# Mutating a minibinder against a bacterial helix-hairpin-helix protein

A glutamine near the end of one target helix marked the binding site, where it formed hydrogen bonds with the backbone of a binder loop. Around it lay a largely polar surface of threonines, asparagines and other glutamines, broken by a valine, an isoleucine and a glycine-proline turn. The target was a bacterial helix-hairpin-helix DNA-binding motif class 1 domain-containing protein, and its partner was an 87-residue minibinder. Every structure and binding effect described here was a computational prediction, not a measurement.

Target sequence: MVLSSFAAEEAAKAAPEKAALSGKINVNSATVEQLEMLPRIGTKTAQSIIEYRTQNGPFKRVEDLTNVKGIGEKTLEELKSYIILDGNTTLKRE

Starting binder: QFYNMFKSLGLEEETLKELLEAEKDLPPPAMYAIADMIQGVKKGIFKNPKKFLKQFKDEEALETFQRLLKKVSPEGYEIFEREVLNQ

Co-folded model of the target and the binder:
């Protein structure tokens, strides 16, 4: 066994992401990798955010995220508490 | 905003400086397109080539964009050339 039974059990518990997600993400300067940290946001939707930003310039309102394919009102409600439009991204998993 | 984004993408300080200097003359979509190509986001970038080109204030700004894009992402420049310039 590579790990002791205690260490193996704790590693298994931590492997699936139960997101203790904290901090804020600036969607106007975030990278794909940072965007993928958001709940319900996979690679395809993160890329859609990036594409929207390139086509239309920076988001001026958080609500404008619903213009991105893959982000509806339900998804936006889950994301709102993490989103800023100006300032530094501090988003991280614990 | 662009400084922190490009820095998080691992650009050298000299290239960061060039991009930030160019920011004064480049439209935000051009800056985002450069960042997209660095990140490997290459599809859907130039959905409306004429709209993208129209945003440049003059030919010098467009030439600056092309030079910088080619420097940081030769493949990105090939995509731009194919999808926008050869339209």
């Amino acid at each position: 066994m590579v790990l002791s039974s205690f260490a193996a059990e704790e590693a298994a518990k931590a492997a699936p992401e139960k997101a203790a997600l904290s901090g804020k993400i600036n969607v106007n300067s975030a990278t794909v990798e940072q965007l993928e940290m958001l709940p319900r946001i996979g690679t395809k939707t993160a890329q859609s955010i990036i594409e929207y930003r390139t086509q239309n310039g920076p988001f001026k309102r958080v609500e404008d995220l619903t213009n991105v394919k893959g982000i509806g009102e339900k998804t936006l409600e889950e994301l709102k508490s993490y989103i800023i439009l100006d300032g530094n991204t501090t988003l991280k998993r614990e | 905003q662009f400084y922190n984004m490009f820095k998080s993408l691992g650009l050298e300080e000299e290239t960061l400086k060039e991009l930030l200097e160019a920011e004064k003359d480049l439209p935000p979509p051009a800056m985002y397109a450069i960042a997209d190509m660095i990140q490997g986001v290459k599809k859907g970038i130039f959905k409306n080539p004429k709209k993208f080109l129209k945003q440049f204030k003059d030919e010098e700004a467009l030439e600056t964009f092309q030079r910088l894009l080619k420097k940081v992402s030769p493949e990105g420049y090939e995509i731009f050339e194919r999808e926008v310039l050869n339209q």

At the start, the binder's first helix lay against target S29, T31 and N88. Its third helix reached from target N28 and V32 across to I50, R53 and T54, and the following loop met the glutamine, Q55. Each mutant was made from the best design so far, called the working design, and was compared with it.

## A33→N

Predicted binding strength for the A33→N mutant was far lower than for the working design. Binder A33, in the third helix, had only grazed target T54, and with asparagine there the binder could not be placed reliably. So faint a contact explained little, although the position may have lacked room for a larger, polar side chain.

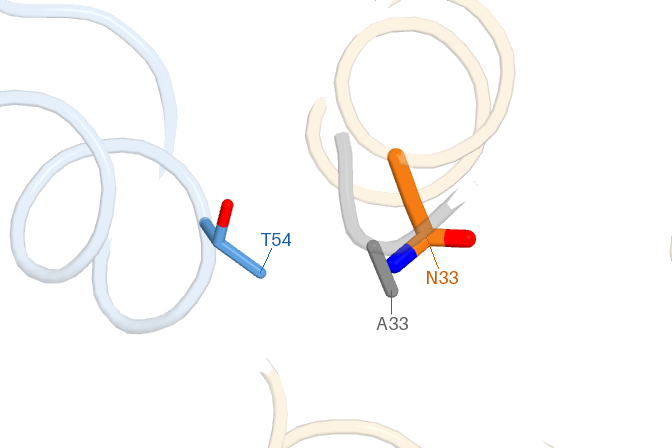
Binder A33→N beside target T54, with the old side chain in gray, the new one in orange and the target in blue. Only one of the repeated predictions is pictured each time, with dashes for its possible hydrogen bonds; the text goes by what most predictions agree on, which may be fewer bonds.

## V41→Q

With V41→Q in place, the binder was predicted to fall far short of the working design. Binder V41, in the loop after the third helix, had rested against target I50, and the mutant had no dependable binding geometry. Valine and isoleucine can shield each other from water, a benefit that glutamine's polar amide probably could not supply.

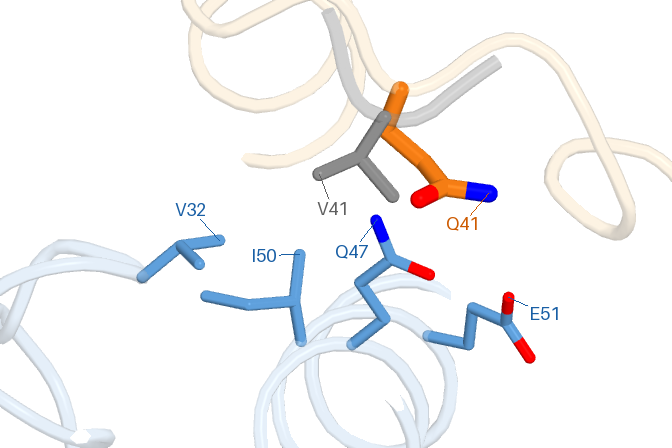
Binder V41→Q, laid onto the earlier design's pose, with target V32, Q47, I50 and E51.

## L9→R

Carrying L9→R, the binder formed a modelled interaction with the target that was much weaker than that of the working design. Binder L9, in the first helix, had leaned on target T31, whereas the arginine mutant found no convincing arrangement. Threonine's methyl group offers leucine a small nonpolar surface, and a long, charged side chain was presumably a poor cover for it.

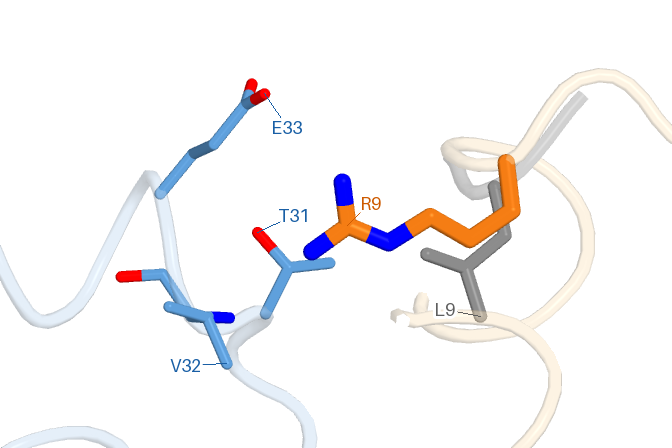
Binder L9→R, superimposed on the earlier design's pose, with target T31, V32 and E33.

## S8→M

Computed binding strength for the S8→M mutant seemed about level with the working design. Binder S8, in the first helix, had brushed target T31, and methionine skimmed both T31 and Q34 without settling against either. Elsewhere, binder K51 gained a hydrogen bond to the backbone of target Q55, while binder V41 lost its packing against target I50. The extra nonpolar bulk apparently found little to cover, and the mutation was not kept.

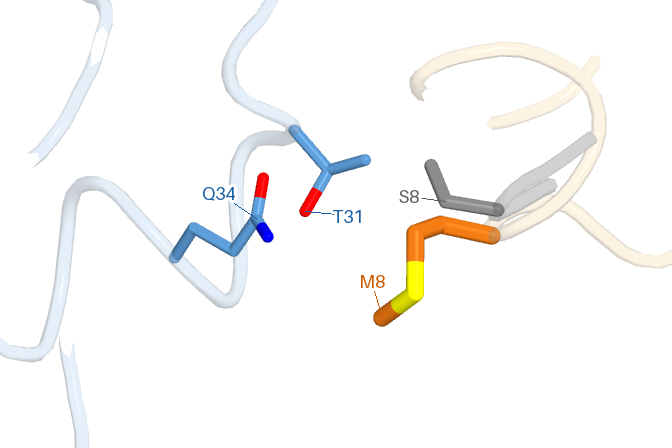
Binder S8→M near target T31 and Q34.

## K43→F

With K43→F in place, the binder was expected to underperform the working design by a wide margin. Binder K43, in the loop after the third helix, had made only glancing contact with target E51, and the mutant yielded no trustworthy complex. The mutation exchanged a flexible, charged side chain for a wholly nonpolar ring, but the old contact was too slight to account for the loss.

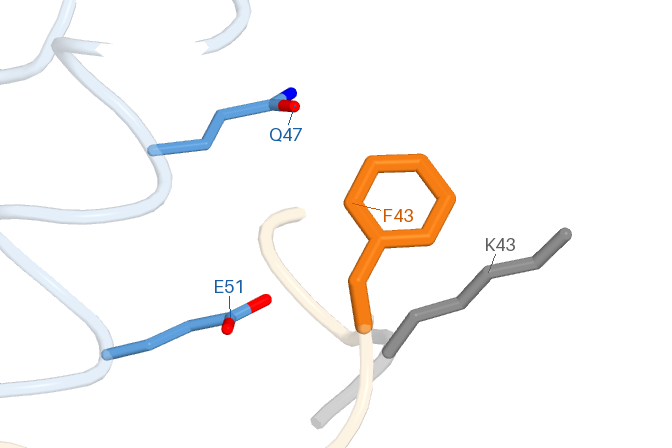
Binder K43→F with target Q47 and E51.

## Y32→E

Carrying Y32→E, the binder had a far weaker predicted hold on the target than the working design did. Binder Y32, in the third helix, had hydrogen-bonded to the backbone of target N28 and nestled among N28, R53, T54, G57 and P58. With glutamate, the binder's position became uncertain. Any attraction to target R53 evidently failed to replace the fit of a flat ring tipped with a hydrogen-bond donor.

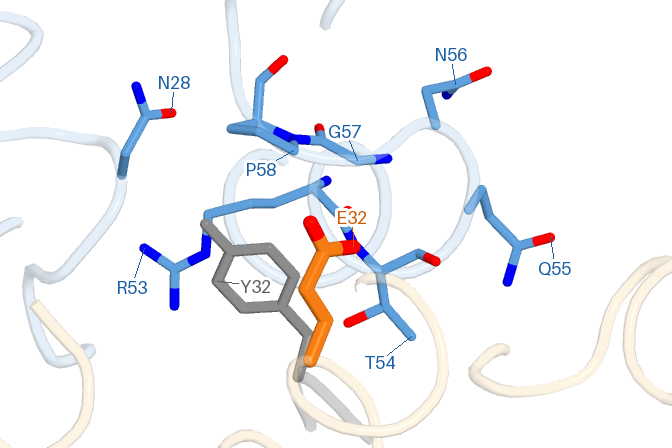
Binder Y32→E, laid onto the earlier design's pose, with target N28 and the stretch from R53 to P58.

## S8→D

Predicted binding for the S8→D mutant was weaker than for the working design. The binder's serine had lightly touched target T31, and aspartate left no reliable complex to inspect. Aspartate is costly to remove from water and is a poor fit within many helices, so either property might have mattered at this edge of the interface.

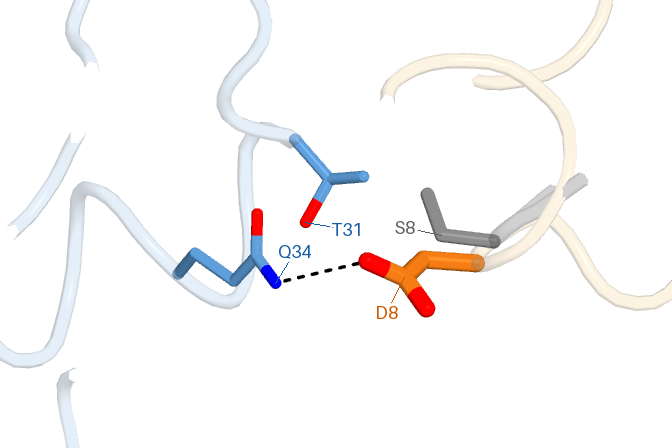
Binder S8→D near target T31 and Q34.

## V41→K

With V41→K in place, the modelled binder appeared to trail the working design badly. The packing of binder V41 against target I50 gave way to an ill-defined complex. Lysine, like glutamine before it, put a long side chain with a polar end where a compact hydrocarbon had been. Together, the two mutants suggested that target I50 needed a nonpolar partner.

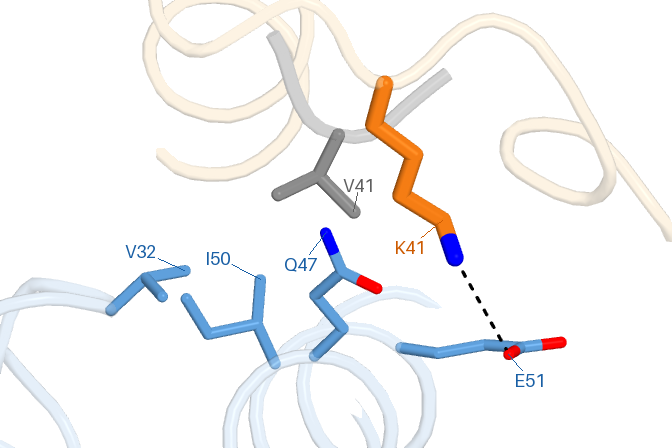
Binder V41→K with target V32, Q47, I50 and E51.

## Y32→R

Carrying Y32→R, the binder formed an interaction computed to be much weaker than that of the working design. No credible arrangement replaced the tyrosine's hydrogen bond to target N28 or its packing around target R53 and P58. Arginine can donate hydrogen bonds, but it is more flexible and would bring positive charge near target R53. With both charges having fared poorly, the tyrosine's particular shape looked important.

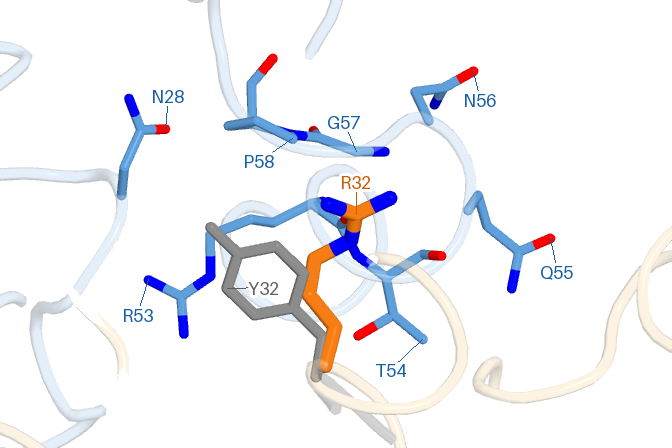
Binder Y32→R, superimposed on the earlier design's pose, with target N28 and the stretch from R53 to P58.

## K43→Y

Binding strength for the K43→Y mutant was predicted to be roughly level with the working design. Tyrosine in this binder loop only grazed target E51, just as lysine had, and it was not adopted. The positive charge therefore seemed dispensable. Tyrosine's hydroxyl may have suited the position better than phenylalanine's bare ring, though the contacts did not explain that large difference.

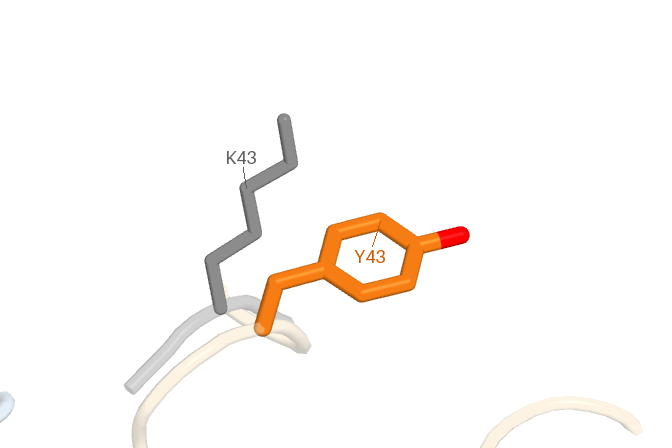
Binder K43→Y, with no target residue close enough to be drawn.

## P29→S

With P29→S in place, the binder appeared to match the working design in predicted binding. Proline and serine, early in the binder's third helix, each made only marginal contact with target T54. Neither the rigid ring nor the hydroxyl seemed to offer an advantage, and the proline stayed.

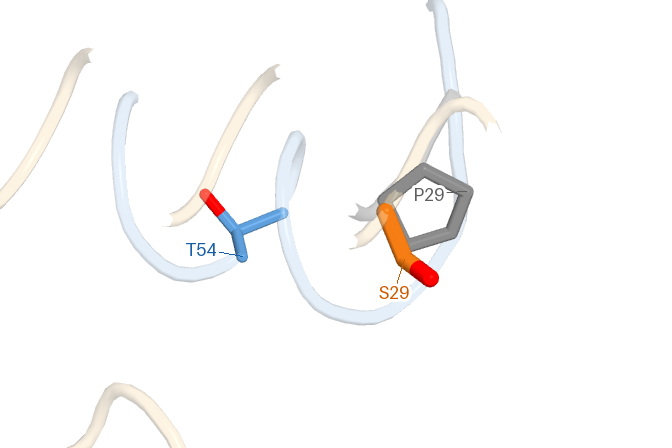
Binder P29→S beside target T54.

## I45→V

Carrying I45→V, the binder formed a predicted interaction that was stronger than that of the working design. This binder loop residue hydrogen-bonded to target Q55 through its backbone both before and after the change. Elsewhere, binder D36 stopped packing against target I50, and binder K47 against target Q55.

No new contact explained the gain. Valine keeps isoleucine's branching next to the backbone but is one carbon smaller, which may have let the loop settle more comfortably. V45 was carried forward in the new working design.

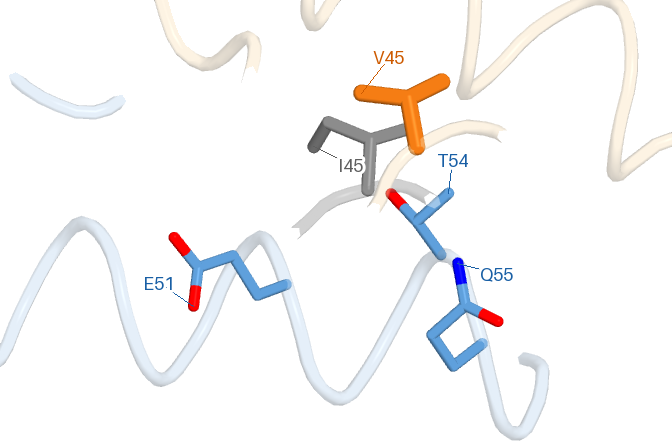
Binder I45→V with target E51, T54 and Q55.

## M5→L

Computed binding strength for the M5→L mutant was higher than for the working design. Binder M5, in the first helix, had lain against target S29, and leucine kept that contact while also covering target T31. Leucine is similar in size to methionine but branched and less flexible, so it plausibly fitted this patch with less freedom to lose on binding. L5 joined V45 in the working design.

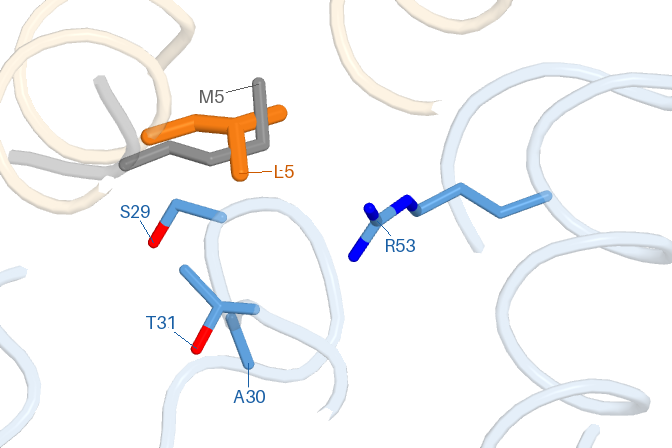
Binder M5→L with target S29, A30, T31 and R53.

## S8→G

With S8→G in place, the binder was predicted to underperform the working design. Binder S8 by then brushed target T31 and Q34, and glycine kept only the faint touch on T31. Binder Q39 gained packing against target T31, which did not make up the difference. Because glycine tends to loosen helices, the cost may have come from unsettling the one that carried binder L5 and L9.

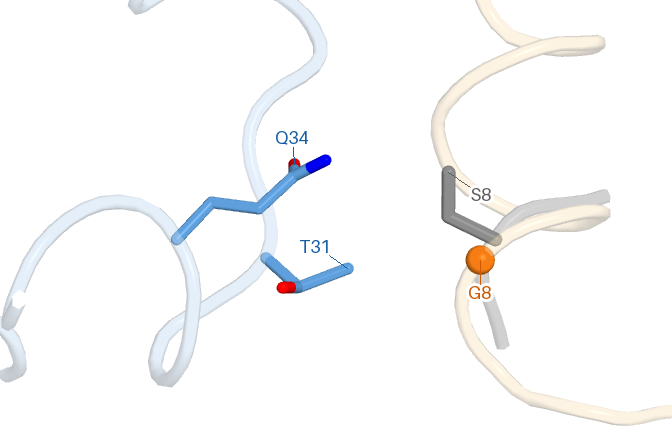
Binder S8→G near target T31 and Q34.

## F46→H

Carrying F46→H, the binder made a weaker modelled interaction than the working design did. Neither residue at this binder loop position kept a consistent contact with the target, yet the interface shifted. Binder V45 lost its backbone hydrogen bond to target Q55, and binder Q39 moved its packing from target V32 to T31. Binder D36 and V41 gained packing against target I50 and E51, respectively.

The phenylalanine may have braced the loop from within the binder, a job less suited to the smaller, more polar histidine. New contacts alone did not make a better design.

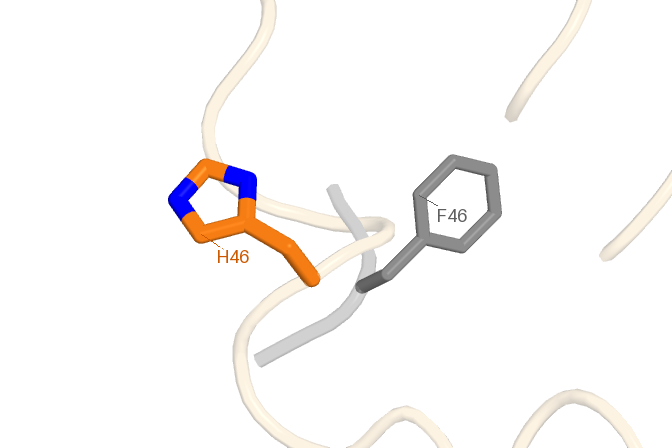
Binder F46→H, with no target residue near enough to be shown.

## Q39→N

Predicted binding strength for the Q39→N mutant fell far below that of the working design. Binder Q39, in the third helix, had pressed against target V32 and hydrogen-bonded to its backbone, but the mutant could not be positioned with any certainty. Asparagine carries the same amide on a chain one carbon shorter, so the likely problem was reach.

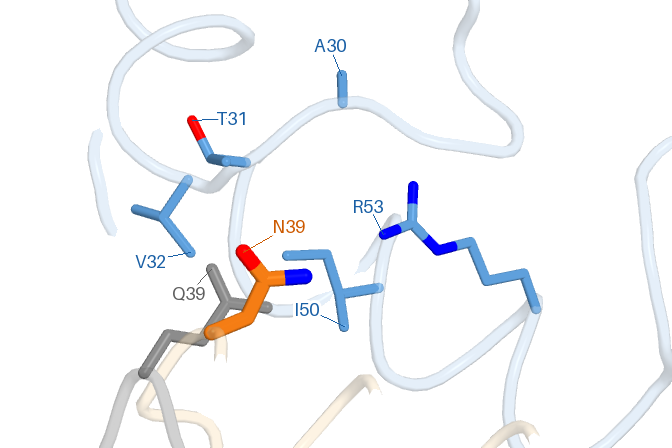
Binder Q39→N with target A30, T31, V32, I50 and R53.

## L5→Q

With L5→Q in place, the binder was expected to bind much more weakly than the working design. Binder L5 had covered target S29 and T31, and glutamine gave no well-defined complex. Glutamine resembles both leucine and the original methionine in size, which pointed to polarity as the cause. Although serine and threonine carry hydroxyls, this patch seemed to prefer a nonpolar neighbor.

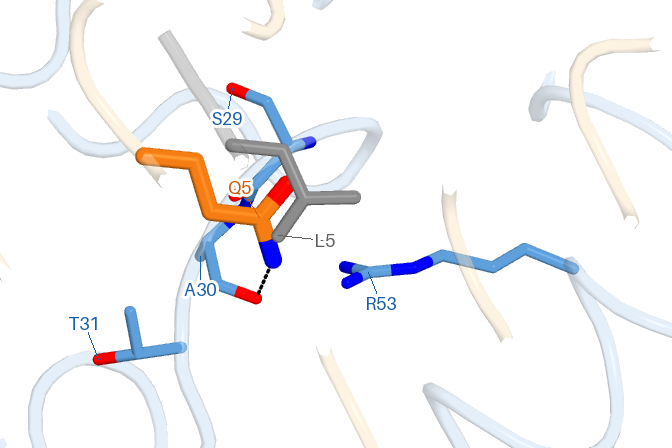
Binder L5→Q with target S29, A30, T31 and R53.

## Y32→W

Carrying Y32→W, the binder formed a computed interaction far weaker than that of the working design. Tyrosine had fitted among target N28, R53, T54, G57 and P58, whereas tryptophan left the binder's placement unresolved. Tryptophan is aromatic too, but it is bulkier and lacks the hydroxyl. Taken with glutamate and arginine, it suggested that this site selected for both ring size and a well-placed hydrogen bond to the target N28 backbone.

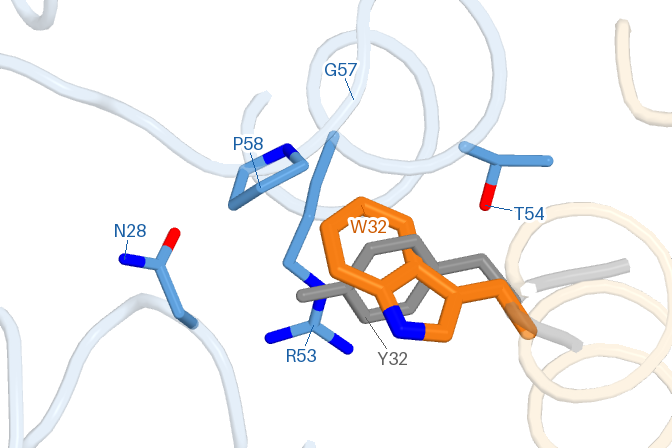
Binder Y32→W with target N28, R53, T54, G57 and P58.

## The final design

The best design overall carried I45→V and M5→L. It was predicted to bind far better than the starting binder, and its interface was modelled with confidence.

Final binder: QFYNLFKSLGLEEETLKELLEAEKDLPPPAMYAIADMIQGVKKGVFKNPKKFLKQFKDEEALETFQRLLKKVSPEGYEIFEREVLNQ

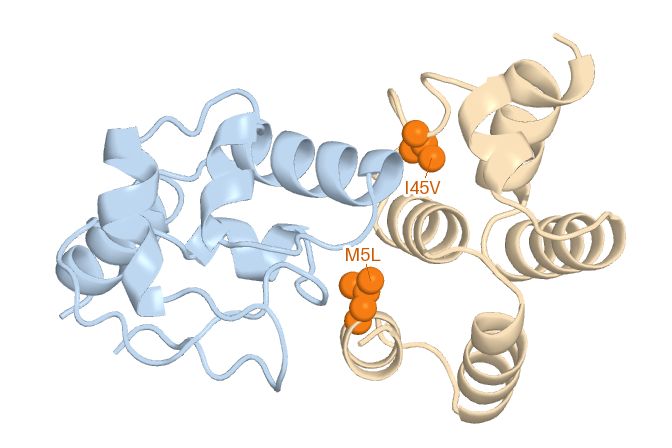
The whole final complex, with the target in pale blue, the binder in pale orange and the changed side chains, L5 and V45, as orange spheres.

## What this target wanted from a binder

In the binder's third helix, the predictions favored tyrosine at position 32, set against the target's glycine-proline turn and bonded to its N28 backbone, and glutamine at 39, long enough to reach the backbone of target V32. Even their close relatives, tryptophan and asparagine, did poorly. Alanine was much preferred to asparagine at 33. Binder N4, D36 and K51 also formed hydrogen bonds, to target N88, T54 and the Q55 backbone respectively, but were never varied.

Despite the polar look of the site, the predictions favored branched nonpolar side chains for packing: leucines at binder positions 5 and 9 over the target's S29 and T31 patch, and valine at 41 against target I50. The binder loop that offered its backbone to target Q55 did best with valine at 45 and phenylalanine at 46.

Peripheral binder positions allowed some freedom, accepting methionine at 8, serine at 29 and tyrosine at 43 without predicted gain, though aspartate or glycine at 8 and phenylalanine at 43 were disfavored. Above all, the predictions argued against disturbing binder Y32 or Q39, and against placing polar or charged side chains at positions 5, 9 and 41.